The target was the Phage-Barnase-EndoU-ColicinE5/D-RelE like nuclease 3 domain-containing protein from Candidatus Gottesmanbacteria.

Target sequence: MILKVDDYQKIPVILSKNTWYKKLLDPIFGHPEVKPFLPEIKETIINPQYIFRSIRDPRSKLFITVIKTEKFASYFLVVVIKYVKDDDSTTGYISTVMINRKLPKYSTKLWERKILT

Starting nanobody, numbered sequentially along the chain: QVQLVESGGGLVQAGGSLRLSCAASGATSNINKMTWFRQAPGKEREFVAAVGLPIGYTTYLPSVKGRFTISRDNAKNTVYLQMSSLKPEDTAVYYCGGYEISSADFLDGRYYWGQGTQVTVSS

Folding the sequences together gives this model.
């Protein structure tokens, strides 16, 4: 297990070793550029700036924050979480993570954090 | 809907250099990774290098690291593979790939492939 944290609504979210090493860090189909951003992935789950619903999978949500570094302009860190219901509980599983310049174009925005301070 | 065209292949002596180019055209705004693969006769296609967008993160096959450099010209939608210190075992057809992520929700992607360019390294 790479990461387990409660999301902003206290639902546990898991990033497995298999997803991290075999999917996300895969140079062909993955997003290895996210490797140095594991703390930001965790923060995005706990305190997202935006949440969008997946068009293709209604169980999946896109948790998004803005990331900034000295070497990068502002970008969106996108954490895709698939929620799975078991009889009495729900667990989120991270299915992919990426960095993008743009928010999703056609997805429904479910939530946006108010920035008041 | 994305087209990829490789160029710059040819015959070169061992120790020499070549620069491959891959020009992308069409609906390229959702391409979030550009890759180079190669395939020698009788061998499986082999990953060579990738550049992840937008931040330009690079990944290399260990045997080419330090000899090959992948780079991108953002303005031209063109990716380059600068090959130096070439060896006969680098002889292959080199393919450019572009990985498009879904604009709808970012869940899936698909590769577009070029037709390939031949690189031959003679001893």
């Amino acid at each position: 297990m790479i990461l387990k944290v409660d999301d902003y609504q206290k639902i546990p979210v898991i990033l497995s070793k298999n997803t991290w090493y075999k999917k996300l860090l895969d140079p062909i189909f993955g997003h290895p550029e996210v490797k140095p951003f594991l703390p930001e992935i965790k923060e995005t789950i706990i305190n997202p700036q935006y949440i969008f619903r997946s068009i293709r999978d209604p169980r999946s949500k896109l948790f998004i924050t803005v990331i900034k570094t000295e070497k990068f302009a502002s970008y969106f860190l996108v954490v895709v979480i698939k929620y799975v219901k078991d009889d009495d509980s729900t667990t989120g599983y991270i299915s992919t993570v990426m960095i993008n310049r743009k928010l999703p174009k056609y997805s429904t925005k479910l939530w946006e954090r108010k920035i008041l301070t | 809907q994305v087209q990829l065209v490789e160029s710059g292949g040819g015959l070169v002596q061992a120790g020499g250099s070549l620069r491959l180019s891959c020009a992308a055209s069409g609906a390229t705004s959702n391409i979030n990774k550009m890759t180079w693969f190669r395939q020698a006769p009788g061998k499986e296609r082999e990953f060579v290098a990738a550049v992840g967008l937008p931040i330009g993160y690079t990944t290399y096959l260990p045997s080419v690291k330090g000899r090959f450099t992948i780079s991108r010209d953002n303005a031209k939608n063109t990716v380059y593979l600068q090959m130096s210190s070439l060896k006969p075992e680098d002889t292959a057809v080199y393919y450019c790939g572009g990985y498009e992520i879904s604009s709808a929700d970012f869940l899936d992607g698909r590769y577009y492939w070029g037709q390939g360019t031949q690189v031959t390294v003679s001893s």

All structures, and all gains, losses and ties in binding, were computed rather than measured.

With P54->I in CDR2 and S103->A in CDR3, predicted association with the target was favored over that of the starting nanobody, the initial template. Isoleucine kept the proline's contacts with target Y75, I99 and R101, reached N100 as well, and made a backbone hydrogen bond to Y75. Releasing the proline ring may have let the loop fit this surface more closely. Position 103 bonded to target K105 through the two backbones both before and after, so it did not need the serine hydroxyl. This design became the template.

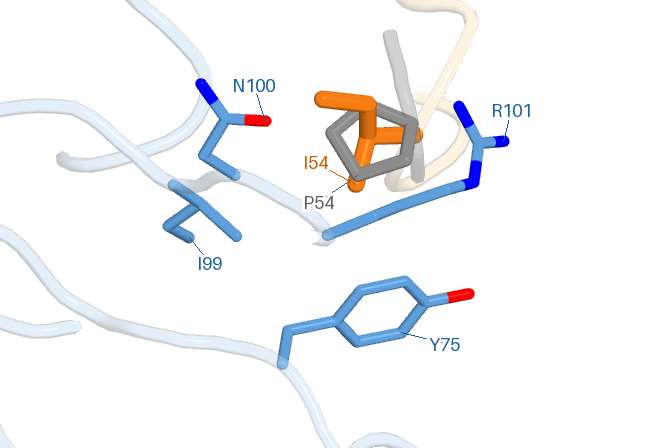
P54->I with target Y75, I99, N100 and R101, showing the old side chain in gray, the new one in orange and target residues in blue. The close-ups each come from a single predicted structure, whose polar contacts are dashed; only those that persist from model to model count as bonds in the text.

N32->I in CDR1 with Y99->F in CDR3 gave stronger predicted binding than the template. The asparagine had no steady contact, and isoleucine only grazed target H31. Phenylalanine stayed against target F29, giving up the tyrosine's hydrogen bond to that residue's backbone. Both substitutions made the surface less polar, which may have lowered the cost of shedding water, but their contributions could not be separated. Both were carried into the new template.

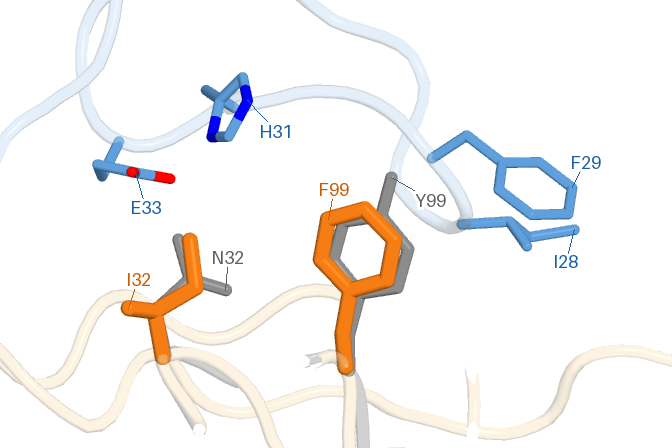
Y99->F and N32->I with target I28, F29, H31 and E33.

After F106->K and D108->W in CDR3, predicted affinity stood far below the template's. Binder F106 had lain in a largely hydrophobic patch formed by target V78, M98, N100, L103 and P104. Lysine left that patch and only brushed target I55 and R56. Tryptophan still rested on target R56 but could not keep the aspartate's salt bridge. Vacating the patch was a plausible cause, since a charged side chain is a poor match for such a surface.

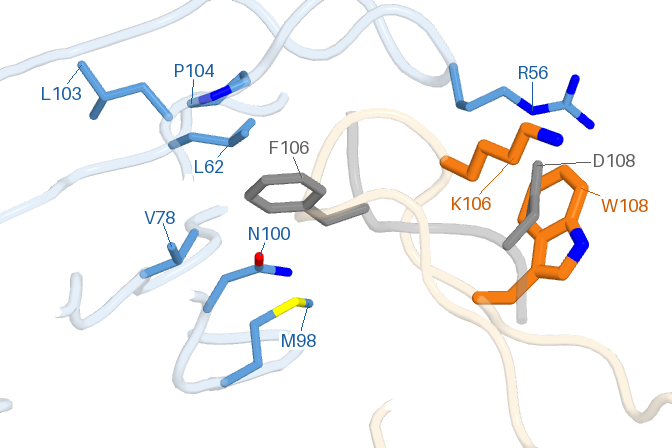
F106->K and D108->W with target R56, L62, V78, M98, N100, L103 and P104.

Combining F99->L and Y111->F in CDR3 resulted in a predicted loss of binding relative to the template. Leucine still met target F29, though without an aromatic ring. Phenylalanine at 111 kept its packing on target I28 and F29 but lost the hydrogen bond to the I28 backbone. Either the ring at 99 or the hydroxyl at 111 could have mattered.

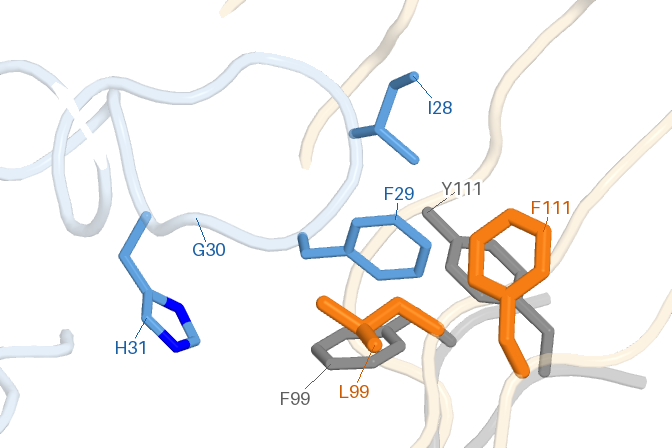
Y111->F and F99->L with target I28, F29, G30 and H31.

Y57->I in CDR2 together with A104->W in CDR3 seemed to hurt modelled binding. The tyrosine had covered target P32 and E33 in a helix, whereas isoleucine reached only E33. Tryptophan kept the contact with target Y106 and added target I55, but the alanine's backbone hydrogen bond to S107 disappeared. The extra bulk may have pushed the loop out of its close fit.

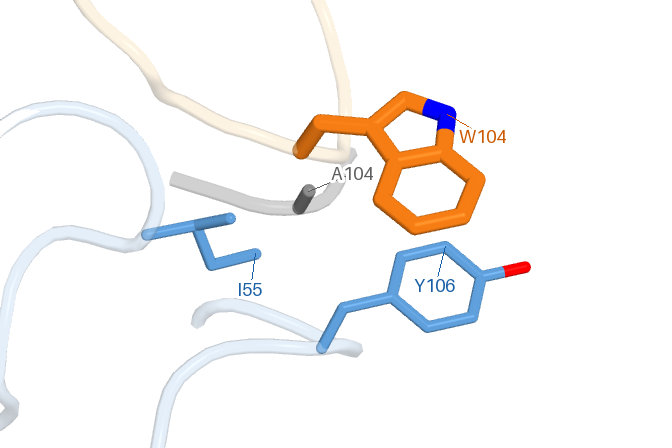
A104->W with target I55 and Y106.

By the model's reckoning, the design with L53->F in CDR2 and F99->L was a weaker binder than the template. Binder L53 had lightly touched target R101, and phenylalanine found no steady partner. Leucine at 99 now only skimmed target F29, G30 and H31. This second loss involving F99->L suggested that F29 suited an aromatic neighbor, although the substitution was never tested alone.

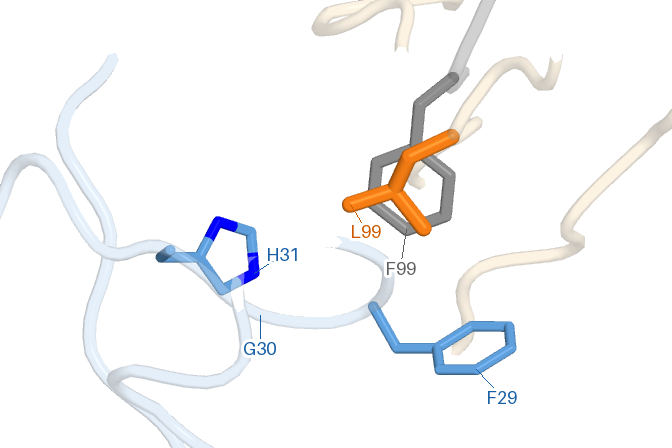
F99->L with target F29, G30 and H31.

For the design carrying L53->F and F106->L, predicted association was disfavored relative to the template. Here F53 made a backbone hydrogen bond to target R101. Leucine at 106 retained only target M98 and P104, and the adjacent binder D105 lost its hydrogen bonds to target S54 and I55. Being hydrophobic was apparently not enough at 106, where the broader ring seemed to fill the patch and steady its neighbor.

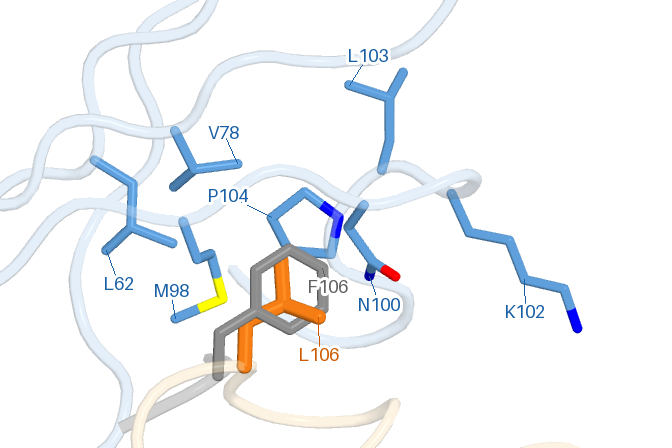
F106->L with target L62, V78, M98, N100, K102, L103 and P104.

F106->L paired with Y111->D was predicted to bind far more weakly than the template. Leucine again covered only part of the patch, this time target V78 and P104. Aspartate lost all of the tyrosine's contacts with target I28 and F29, a nonpolar surface with little to offer a carboxylate. Binder K33 also lost its bond to the target P27 backbone, so two separate parts of the interface were disturbed.

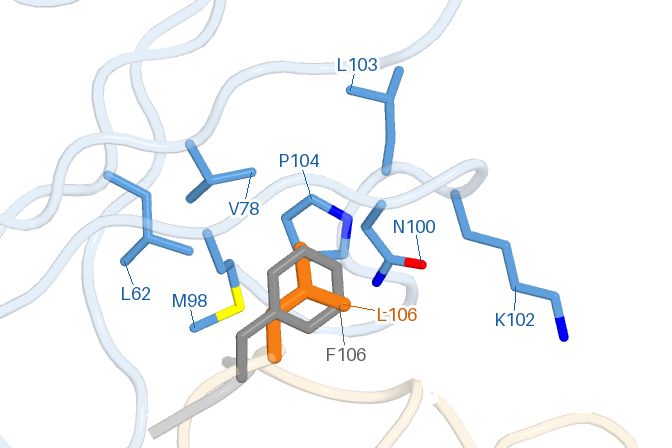
F106->L with target L62, V78, M98, N100, K102, L103 and P104.

With I54->P and A103->S, which restored two starting residues, predicted affinity fell below the template's. Proline kept target Y75, I99 and R101 but lost N100, while serine preserved the backbone bond to target K105. The result agreed with the first design. The contacts pointed to position 54, but the same two positions had again changed together.

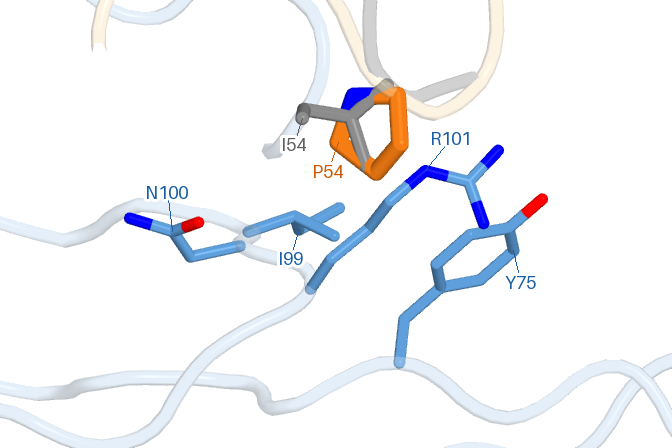
I54->P with target Y75, I99, N100 and R101.

A103->F in CDR3 with Y111->Q produced a large predicted loss against the template. Phenylalanine kept the backbone bond to target K105 and added packing on N100 and K102. Glutamine, however, held none of the tyrosine's contacts with target I28 and F29, and binder F99 came away from F29 too. As with aspartate, removing the ring at 111 probably undermined this hydrophobic cluster, and the new contacts at 103 did not compensate.

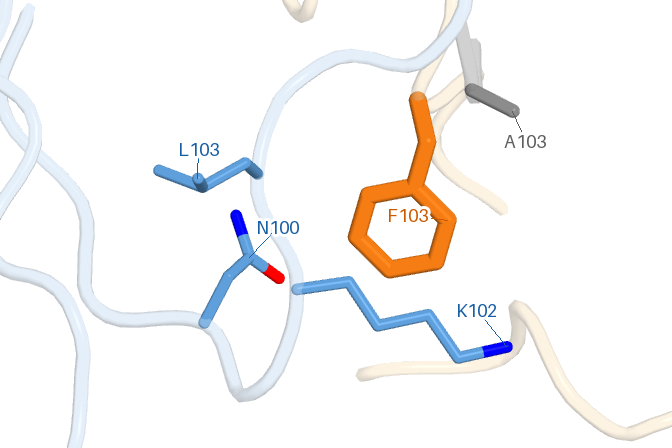
A103->F with target N100, K102 and L103.

The pair I55->V in CDR2 and I101->Q in CDR3 appeared to weaken computed binding. Valine, one carbon shorter, kept target E33 and I99 but no longer reached Y75. Position 101 stayed at the margin, grazing target M98 and N100 with either residue and also H31 as glutamine. The shortened reach at 55 was the clearer structural difference.

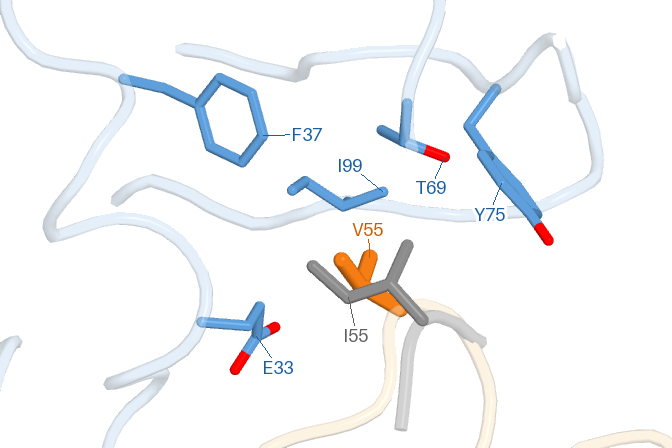
I55->V with target E33, F37, T69, Y75 and I99.

The model rated the design with I54->D and D105->E a far weaker binder than the template. Aspartate formed a salt bridge with target R101 but gave up I99 and N100. Glutamate in CDR3 preserved the hydrogen bonds to target S54, I55 and R56 and gained packing on I55 and L62. However, binder A103 and A104 lost their backbone bonds to target K105 and S107. The longer acid may have displaced the loop, and the new salt bridge did not rescue the design.

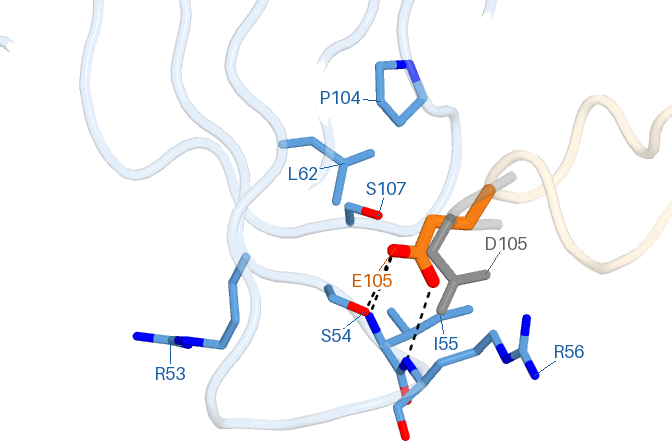
D105->E with target R53, S54, I55, R56, L62, P104 and S107.

With D108->G and G109->S in CDR3, predicted association was favored over the template's. Glycine gave up the aspartate's packing and salt bridge with target R56, leaving only a faint contact, and position 109 had no steady partner before or after. The contacts did not explain the gain, though moving the glycine might have relaxed the loop. The salt bridge was evidently dispensable here, which pointed toward F106->K in the earlier loss with D108->W. This design became the template.

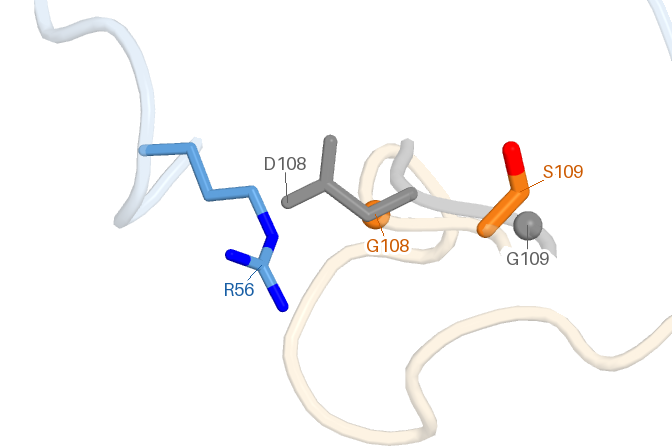
D108->G and G109->S with target R56.

I54->L with L107->Y in CDR3 came out far weaker than the template in predicted binding. Leucine touched target Y75, N100 and R101 but lost I99 and the backbone bond to R101. Tyrosine kept the contact with target V80 and spread onto S54 and R56, while binder A104 lost both backbone bonds to target S107. A poorer shape match at 54, crowding at 107, or both could have been responsible.

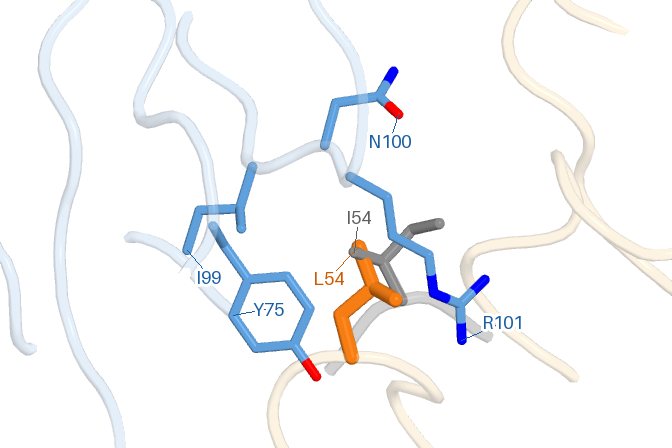
I54->L with target Y75, I99, N100 and R101.

Predicted affinity after N30->E in CDR1 and I101->T stood below the template's. Glutamate turned a hydrogen bond with target K102 into a salt bridge, but binder S29 lost its backbone bond to the same lysine. Threonine remained peripheral, brushing target H31 and N100 where isoleucine had brushed M98 and N100. Exposed charge pairs compete with water, so this one may have offered little in exchange.

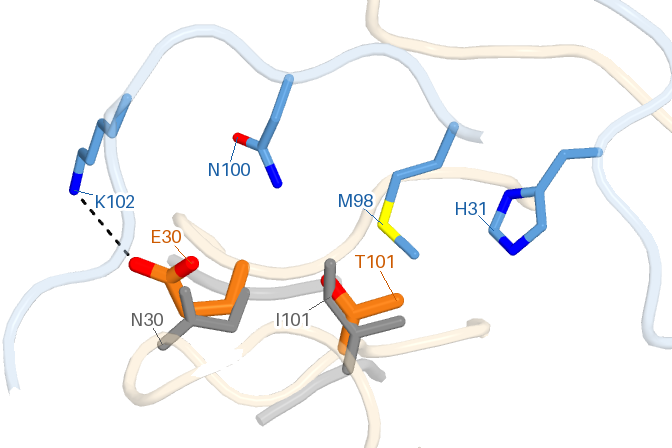
I101->T and N30->E with target H31, M98, N100 and K102.

For K33->P in CDR1 with F99->R, the result was a large predicted loss relative to the template. The model could not place this design on the target with confidence, so its contacts were unknown. Binder K33 had donated hydrogen bonds to the backbone of target P27, I28 and G30, which proline cannot do. Arginine also replaced the ring that had rested on target F29. Both substitutions probably compromised recognition of the same target loop.

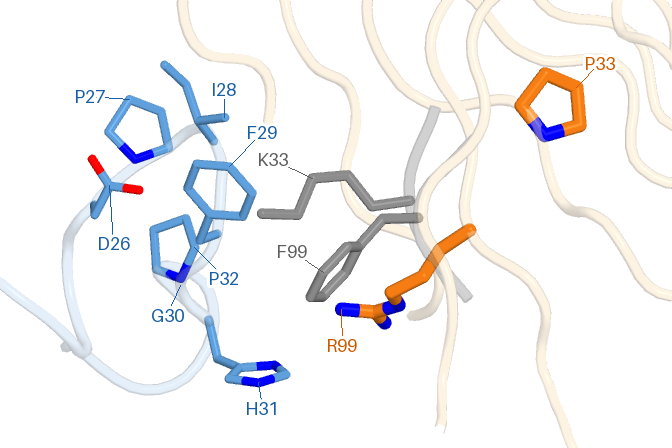
F99->R and K33->P, laid onto the template's pose, with target D26, P27, I28, F29, G30, H31 and P32.

I32->L with I54->Y seemed to hurt binding in the prediction. Leucine at 32 made only glancing contacts, adding target I99 and N100 to H31. Tyrosine at 54 lay against target Y75, N100 and R101 but lost I99 and the backbone bond to R101, and binder I55 slipped off Y75. Like aspartate and leucine before it, tyrosine missed target I99, suggesting that isoleucine's shape suited this site.

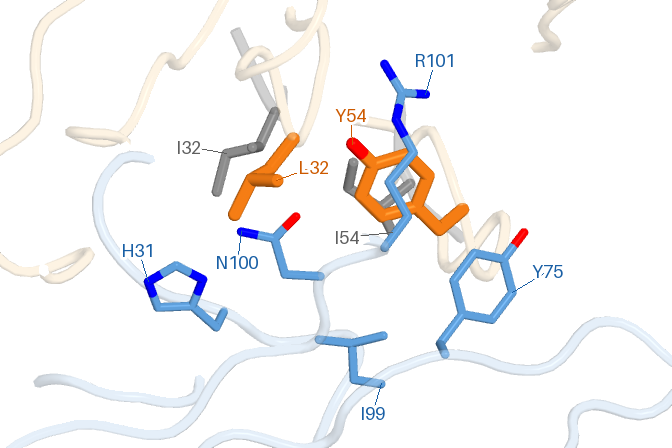
I54->Y and I32->L with target H31, Y75, I99, N100 and R101.

The best design carried N32->I, P54->I, Y99->F, S103->A, D108->G and G109->S. It was predicted to bind far better than the starting nanobody, with a confidently modelled interface.

Final sequence: QVQLVESGGGLVQAGGSLRLSCAASGATSNIIKMTWFRQAPGKEREFVAAVGLIIGYTTYLPSVKGRFTISRDNAKNTVYLQMSSLKPEDTAVYYCGGFEISAADFLGSRYYWGQGTQVTVSS

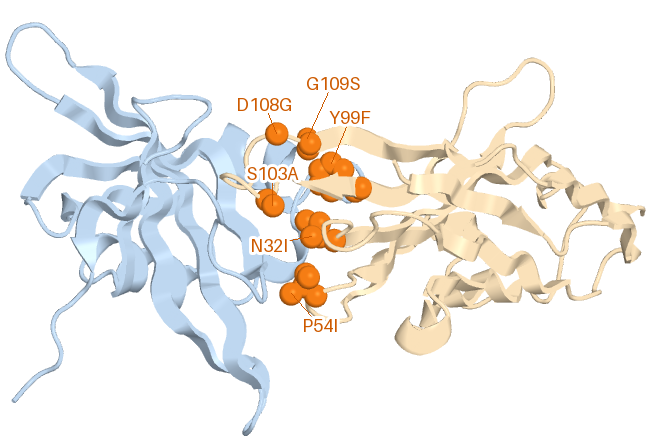
The final complex, with the target in pale blue, the binder in pale orange and side chains that differ from the start as orange spheres.

The predictions favored a binder that held three regions of the target, although paired substitutions left each individual preference an inference. At the target loop from P27 to G30, they favored K33 as a donor to the backbone, an aromatic ring at 99, and tyrosine at 111 for both its ring and its hydroxyl. Binder F37, F47 and T59 added packing there but were never varied. At target Y75 and I99, they favored isoleucine at binder positions 54 and 55, with Y57 covering the nearby P32 and E33.

In the third region, they favored binder F106 filling the patch around target V78, M98 and P104, with L107 on V80 and the short acid D105 bonding to target S54 through R56. Small residues at binder 103 and 104 went with backbone bonding to target K105 and S107, and glycine and serine suited 108 and 109. The changes to avoid were those that removed the aromatic rings, put charge on hydrophobic sites, or added bulk at the expense of backbone hydrogen bonds. New salt bridges to target R101 or K102 came with weaker predicted binding, and the one to R56 was not needed.